# Fitting a Minibinder to a Bacterial JAB Domain

The site on this bacterial JAB domain-containing protein posed a mixed chemical problem. Charged side chains lay among hydrophobic ones, beside a strand with exposed backbone groups. A binder had to cover the nonpolar surface while compensating any polar groups it removed from water.

Target sequence: MLGFDHRCLTILRRSLSAAEPDEGCALLIGSCSQRGFWRLEQVWPCCNVWLPRSARDQRFTLDPREQLAAQRWARQHRQQVLGVAHSHPRGSAEPSPRDRHWGIPGSLVLILSGDGDLKGWWLAADRRVREVPIEVWDTRCGDRLPEVP

Starting minibinder, 94 residues: GMDPFEYVMRKIVKGPRAEELLRIYGRLSEEDREVARYRAGIFLIESKEERKNPALKGEFLEILERYLEKISEFLERADRKRKASEYPKRRFGR

Here is the predicted structure of the unmutated complex.
């Protein structure tokens, strides 16, 4: 099960859909407290840098500099990169054969469809996928990100 | 404290580019402004050491330009979507 608050949901949805008609992408940062329980703490929006640009509506790749920055930040805050989120502007929230083939084994894959359906998946070491239930918490009176100095 | 998007634009970026991005930001929905503030916060955290150290000026400028490209694209696309919703299709046969 993957849990996060409405603020993370808003950041994720708006960041991914802003790339339309291109696939949007973001790194997922958080923790795994027990077997099969993940907490998403931060969404790290990234640019889709796939080449050629004309294929970005059906393909994505992350900027390696953004990946390094996110990993550094996560380590500094005692968290980890849990996986990757991306969008299918004209497709379903299901992992494609390409998502399964090129994804990182042992990581989460979140997919936002163009009609707003959001699903989570675990990509196992053998590249099989299983759906991971998503729970969004009501934190309207909860914590927020640290203020800028 | 100060709004992190406004802080980045007024204290770090400055100039006509910052003024234009602030104007777009001010006319967006609260949800889109929250995303802009969140991304500015990430930039400030990501660039903290590079901003302080003159020996890392080149690295800082790279981080800043990537941020500006990303945030400009976000703000402009969000603004276009907002404008589109202000002029919904009329009942003409479309």
């Amino acid at each position: 099960m993957l849990g996060f608050d409405h603020r993370c949901l808003t950041i994720l949805r708006r960041s991914l859909s802003a790339a339309e008609p291109d696939e949007g992408c973001a790194l997922l940062i958080g923790s795994c407290s027990q077997r099969g329980f993940w907490r998403l703490e931060q969404v790290w929006p990234c640019c889709n840098v796939w080449l050629p640009r004309s294929a970005r509506d059906q393909r994505f790749t992350l900027d390696p500099r953004e990946q390094l920055a996110a990993q550094r930040w996560a380590r500094q805050h005692r968290q980890q990169v849990l996986g990757v989120a991306h969008s299918h502007p004209r497709g379903s929230a299901e992992p494609s054969p390409r998502d399964r083939h090129w994804g990182i084994p042992g990581s989460l894959v979140l997919i936002l469809s163009g009609d707003g359906d959001l699903k989570g998946w675990w990509l196992a070491a053998d590249r099989r996928v299983r759906e991971v239930p998503i729970e969004v918490w009501d934190t309207r009176c909860g914590d927020r990100l640290p203020e800028v100095p | 404290g100060m709004d992190p998007f406004e802080y980045v634009m007024r204290k770090i970026v400055k100039g006509p580019r910052a003024e234009e991005l602030l104007r777009i930001y001010g006319r967006l929905s609260e949800e889109d402004r929250e995303v802009a503030r969140y991304r500015a916060g990430i930039f400030l955290i990501e660039s903290k050491e590079e901003r302080k150290n003159p020996a890392l000026k080149g690295e800082f400028l790279e981080i800043l330009e990537r941020y500006l490209e990303k945030i400009s694209e976000f703000l402009e696309r969000a603004d276009r979507k907002r404008k589109a919703s202000e002029y919904p299709k009329r009942r003409f046969g479309r």

All structures were computed, and every verdict on binding was a prediction drawn from them, with nothing measured.

The binder engaged mainly through helices 3 and 4. Each round made substitutions in the template, meaning the best design so far, and was judged against it.

## The polar rim

Round 1 changed K to T at position 81 in helix 4, where lysine had formed a salt bridge with target E20. Predicted affinity showed a large improvement, and the variant became the template. T81 made no lasting contact, but binder E31 and E46 gained hydrogen bonds to target T10 and W44, respectively. The local contacts did not explain so large a gain.

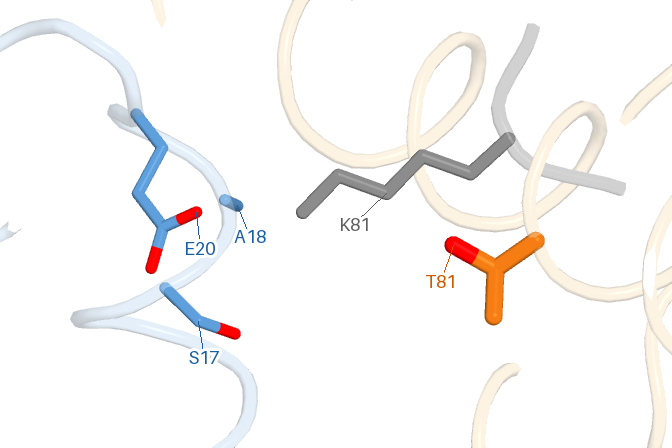
K to T at position 81 near target S17, A18 and E20, with the old side chain gray, the new one orange and target residues blue. Dashes in these pictures mark polar contacts in a single prediction; only those that persist from model to model count as bonds in the text.

Round 2 changed S to D at position 29, a loop site with no stable target contact. Expected affinity was neither clearly raised nor lowered, so the template stood. D29 only grazed target R14, apparently too little to matter.

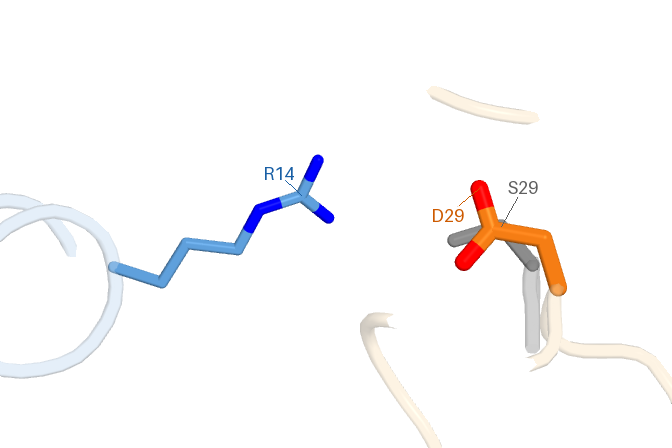
S to D at position 29, beside target R14.

Round 3 changed E to Q at position 34 in helix 3, where glutamate had formed a salt bridge with target R7. The model indicated looser binding, and E34 stayed. Glutamine scarcely reached R7. Since the two side chains are similar in size, the missing charge was the likely cause.

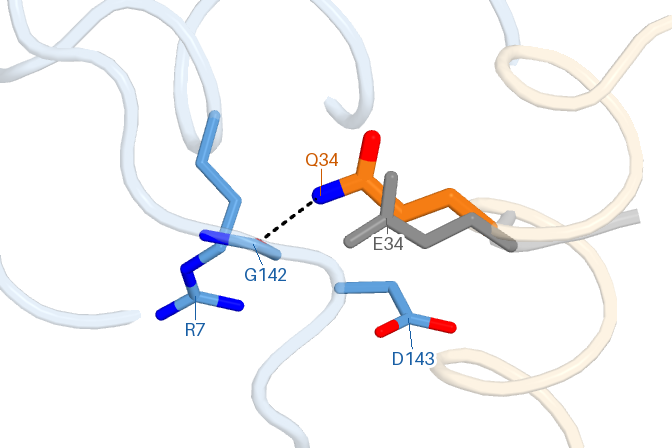
E to Q at position 34, with target R7, G142 and D143.

## Around the target's W44 and P45

Round 4 changed E to M at position 46 in helix 3. Glutamate had hydrogen-bonded to target W44 and rested against W44, E66 and A69. The variant was predicted to bind far worse and was dropped. Methionine touched the same residues without the hydrogen bond, which probably mattered more than relieving repulsion from target E66.

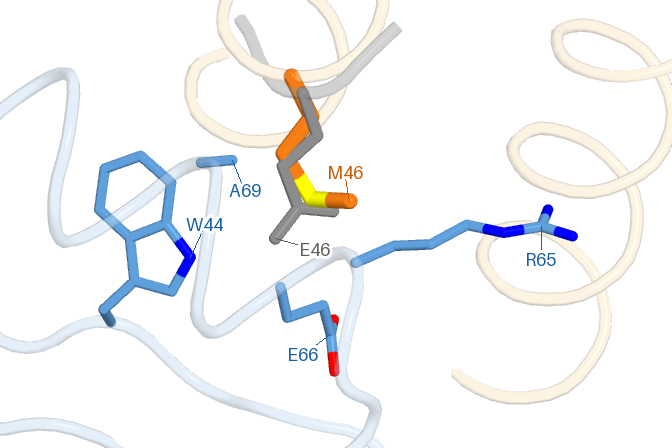
E to M at position 46, among target W44, R65, E66 and A69.

Round 5 changed R to M at position 39 in helix 3, where arginine had leaned on target P45. The prediction was an improvement, and M39 entered the template. Methionine only brushed P45, while binder Y38 gained contact with target P146, and binder E49 with target A69 and R72. Removing a charge that lacked a target partner may have helped.

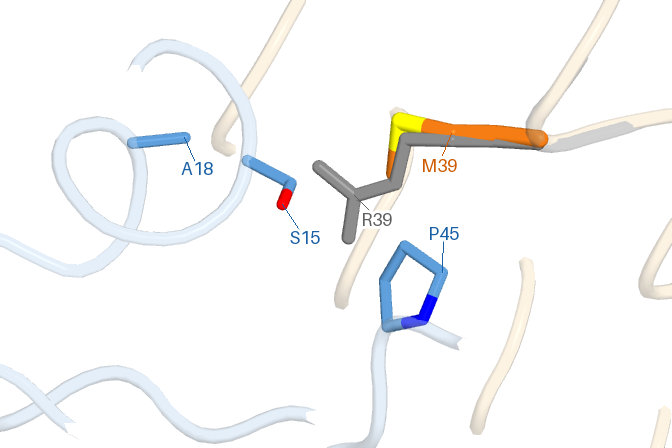
R to M at position 39, near target S15, A18 and P45.

Round 6 changed E to W at position 46, where glutamate still hydrogen-bonded to target W44. Computed affinity was lowered, and E46 remained. Tryptophan touched target E66 and A69 but lost W44. As with methionine, nonpolar bulk seemed a poor replacement for the polar contact.

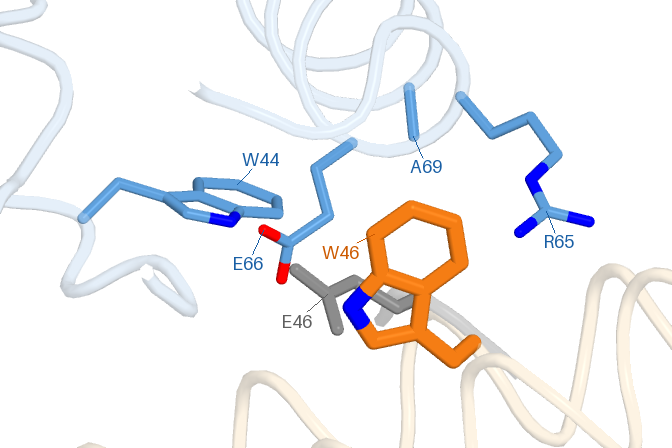
E to W at position 46, with target W44, R65, E66 and A69.

## The target strand and its flanks

Round 7 combined I to M at position 42 in helix 3 with R to W at position 66 in helix 4. Isoleucine had touched target W44 and P146; arginine had touched target C47 and V49 and paired with D63. Binding was predicted to be far looser, and both were discarded. The binder could not be placed reliably, so contacts offered no explanation, and neither substitution could be singled out.

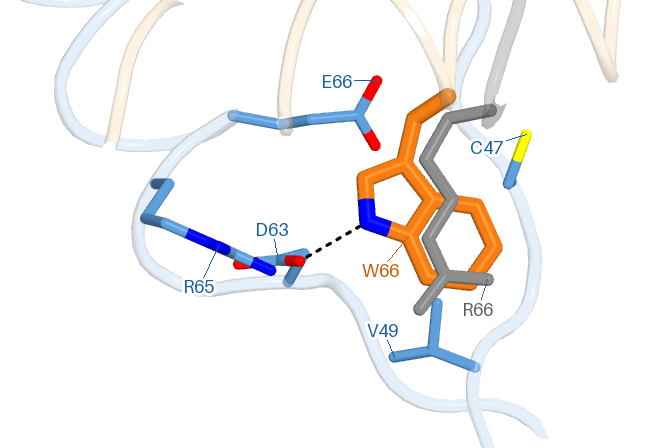
R to W at position 66, with target C47, V49, D63, R65 and E66.

Round 8 changed L to V at position 44 in helix 3 and F to L at position 74 in helix 4. L44 had contacted target V148, and F74 target R14 and A18. The variant was expected to bind about equally well and was not adopted. V44 lost its contact while L74 kept both, suggesting some tolerance for smaller side chains.

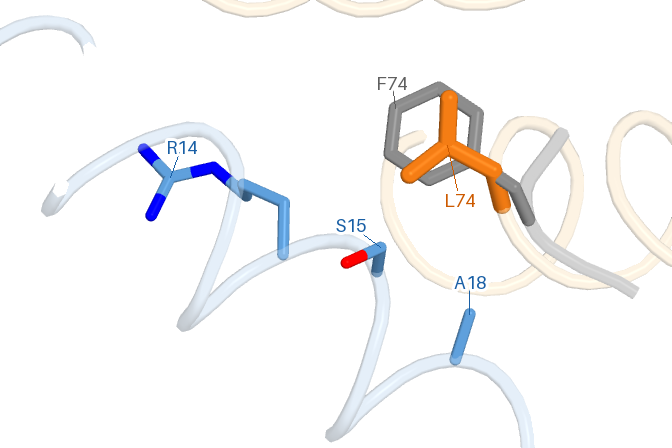
F to L at position 74, against target R14, S15 and A18.

Round 9 paired S to D at position 29 with I to Q at position 42. Serine had lacked a steady partner, while isoleucine had lain against target W44 and P146. Modelled affinity improved, and both joined the template. The binder shifted, and D29 formed a salt bridge with target R14. Binder Q42 hydrogen-bonded to target Q42 and the V43 backbone, and touched target W44 and W73. D29 alone had made little difference earlier, so glutamine or the combination probably supplied the gain.

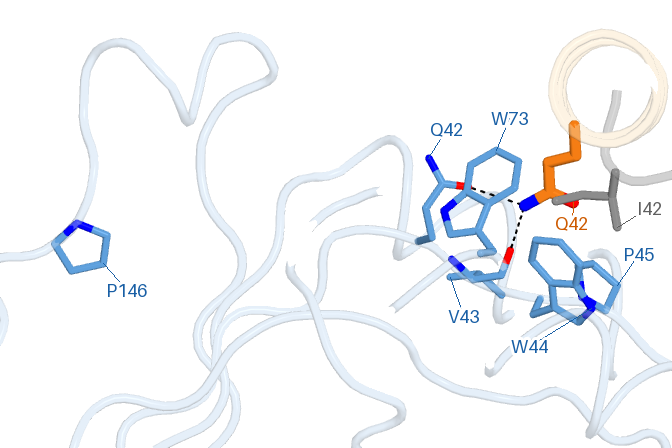
I to Q at position 42, with target Q42, V43, W44 and W73.

Round 10 changed Y to N at position 38 in helix 3. Tyrosine had covered target R7, I11 and V43 and hydrogen-bonded to target Q42 and the V43 backbone. The computed result was far looser binding, so Y38 stayed. In a shifted pose, asparagine kept only the I11 contact and the backbone bond. It was probably too short to span the same surface.

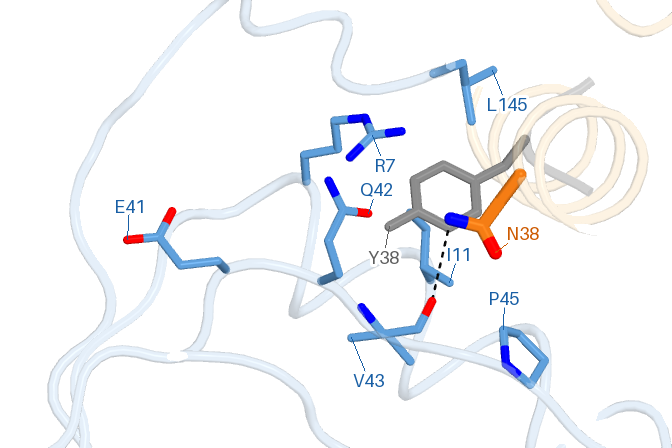
Y to N at position 38, with target R7, I11, Q42 and V43.

Round 11 changed Y to F at position 67 and E to R at position 69, both in helix 4. Tyrosine had grazed target W44, and glutamate had paired with target R65. The variant was predicted to bind far worse and was set aside. The binder moved, leaving F67 without a steady partner. R69 touched target C47 and hydrogen-bonded to the N48 backbone, but approached the positive target R56. Charge reversal was a plausible cause, though it was not tested alone.

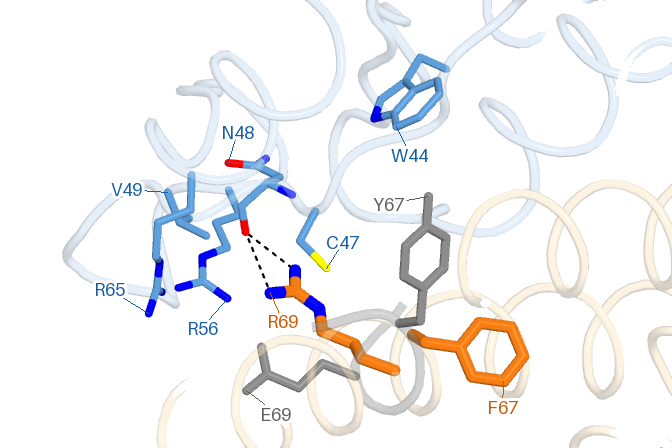
Y to F at position 67 and E to R at position 69, with target W44, C47, N48, R56 and R65.

Round 12 changed E to F at position 34 and E to L at position 46. E34 had paired with target R7, while E46 by then touched target W44 without a hydrogen bond. Predicted affinity declined steeply, and neither was kept. The pose shifted, with F34 against target R7, I11 and L145, and L46 against W44. The lost salt bridge may have contributed, as in round 3, but the two effects could not be separated.

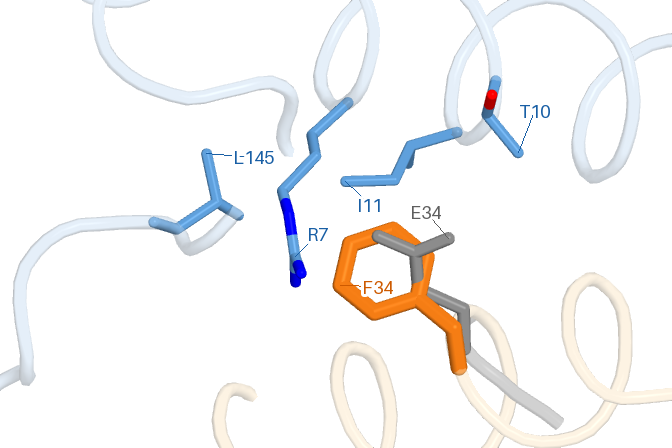
E to F at position 34, with target R7, T10, I11 and L145.

Round 13 changed Q to L at position 42, where glutamine had hydrogen-bonded to the target strand and touched target W44 and W73. Expected affinity was greatly lowered, and glutamine stayed. The binder shifted, and leucine retained only W44. This single substitution suggested that the amide's hydrogen bonds helped seat the helix.

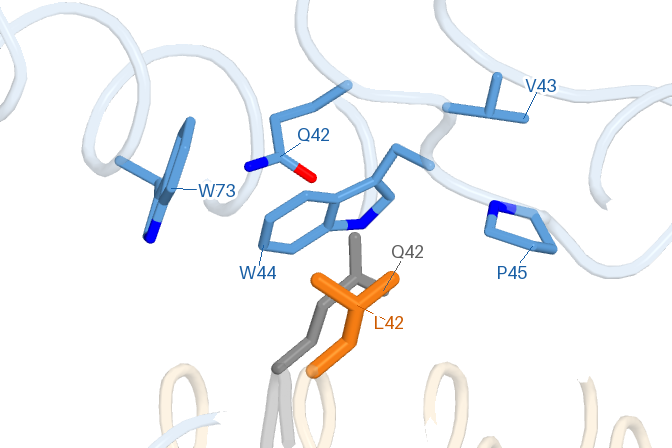
Q to L at position 42, with target Q42, V43, W44 and W73.

## Against the target's helices

Round 14 changed I to E at position 45 in helix 3, where isoleucine had rested on target W73. Modelled binding was on par with the template, which was retained. Glutamate touched target W73 and H77, while binder Q42 lost W73, perhaps an even trade.

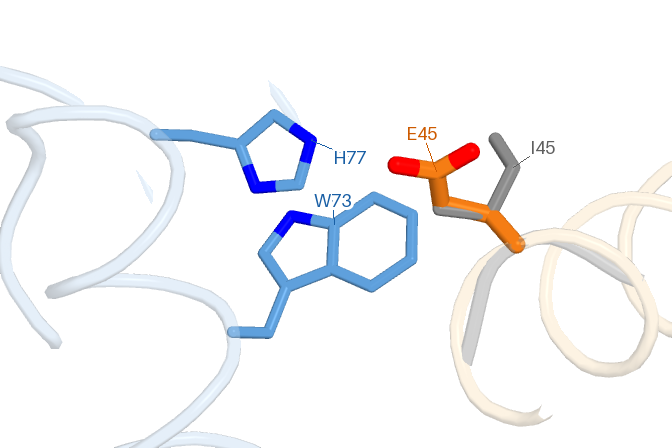
I to E at position 45, beside target W73 and H77.

Round 15 changed D to W at position 29, where aspartate had formed a salt bridge with target R14. The variant was predicted to bind far worse and was dropped. No dependable pose emerged to explain why. Because uncharged serine had been tolerated here, tryptophan's bulk may have added to the cost of losing the charge.

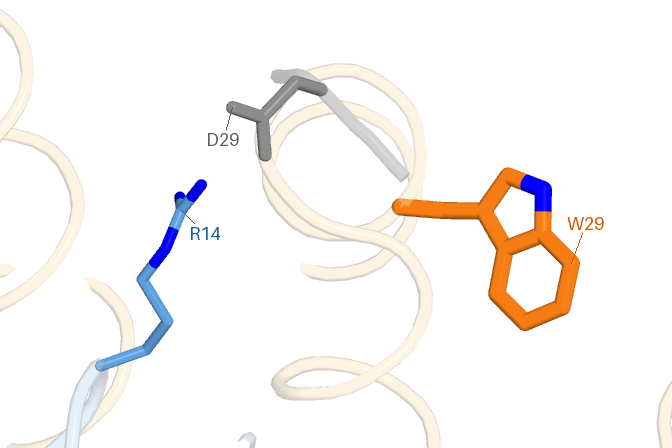
D to W at position 29 beside target R14, with the variant laid onto the template's pose.

Round 16 changed V to L at position 35 in helix 3, where valine had nestled against target I11 and R14. Computed affinity declined, and V35 stayed. Leucine touched target R14 and S15 but lost I11, suggesting that the longer side chain fitted less well.

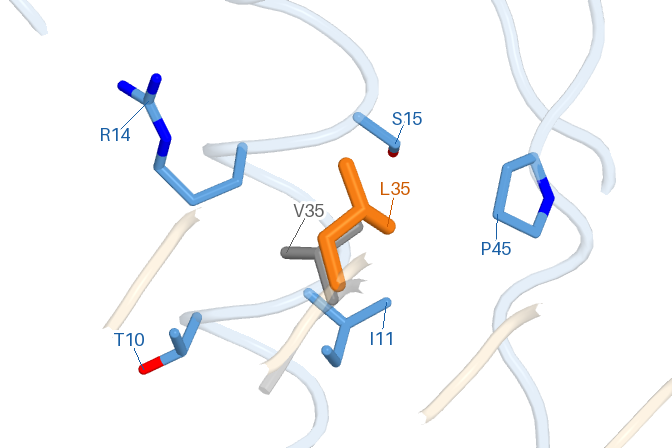
V to L at position 35, with target T10, I11, R14 and S15.

## The whole interface

The best design came from round 9 and was predicted to bind far better than the start. It carried D29, M39, Q42 and T81.

Final sequence: GMDPFEYVMRKIVKGPRAEELLRIYGRLDEEDREVARYMAGQFLIESKEERKNPALKGEFLEILERYLEKISEFLERADRTRKASEYPKRRFGR

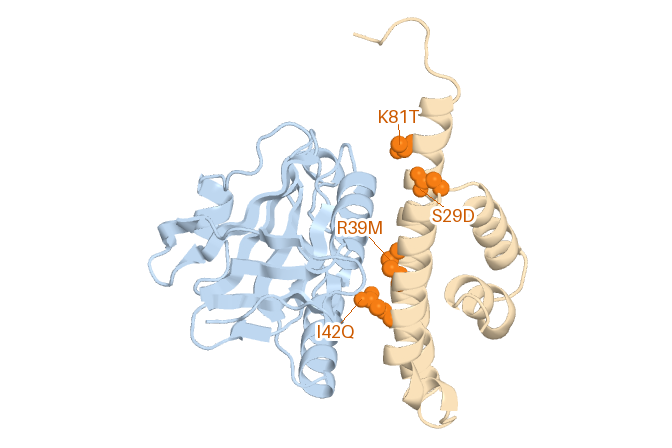
The final complex, with the target pale blue, the binder pale orange and side chains differing from the start as orange spheres.

The predictions favored a binder whose helix 3 combined packing with hydrogen bonds to the target strand, through tyrosine at position 38 and glutamine at 42. They also favored compact valine at 35, glutamate at 34 facing target R7, and glutamate at 46 beside target W44. Binder D29, E31 and D32 surrounded target R14 with negative charge, although D29 alone had brought no clear gain.

Methionine at 39 and threonine at 81 were preferred to the basic residues they replaced, while binder positions 44, 45 and 74 tolerated the changes tried. The predictions argued against shrinking position 38, enlarging 35, placing tryptophan at 29, or putting hydrophobic side chains at 42 or 46. Less certainly, they discouraged tryptophan at 66 and a positive charge at 69, each tested only in a pair.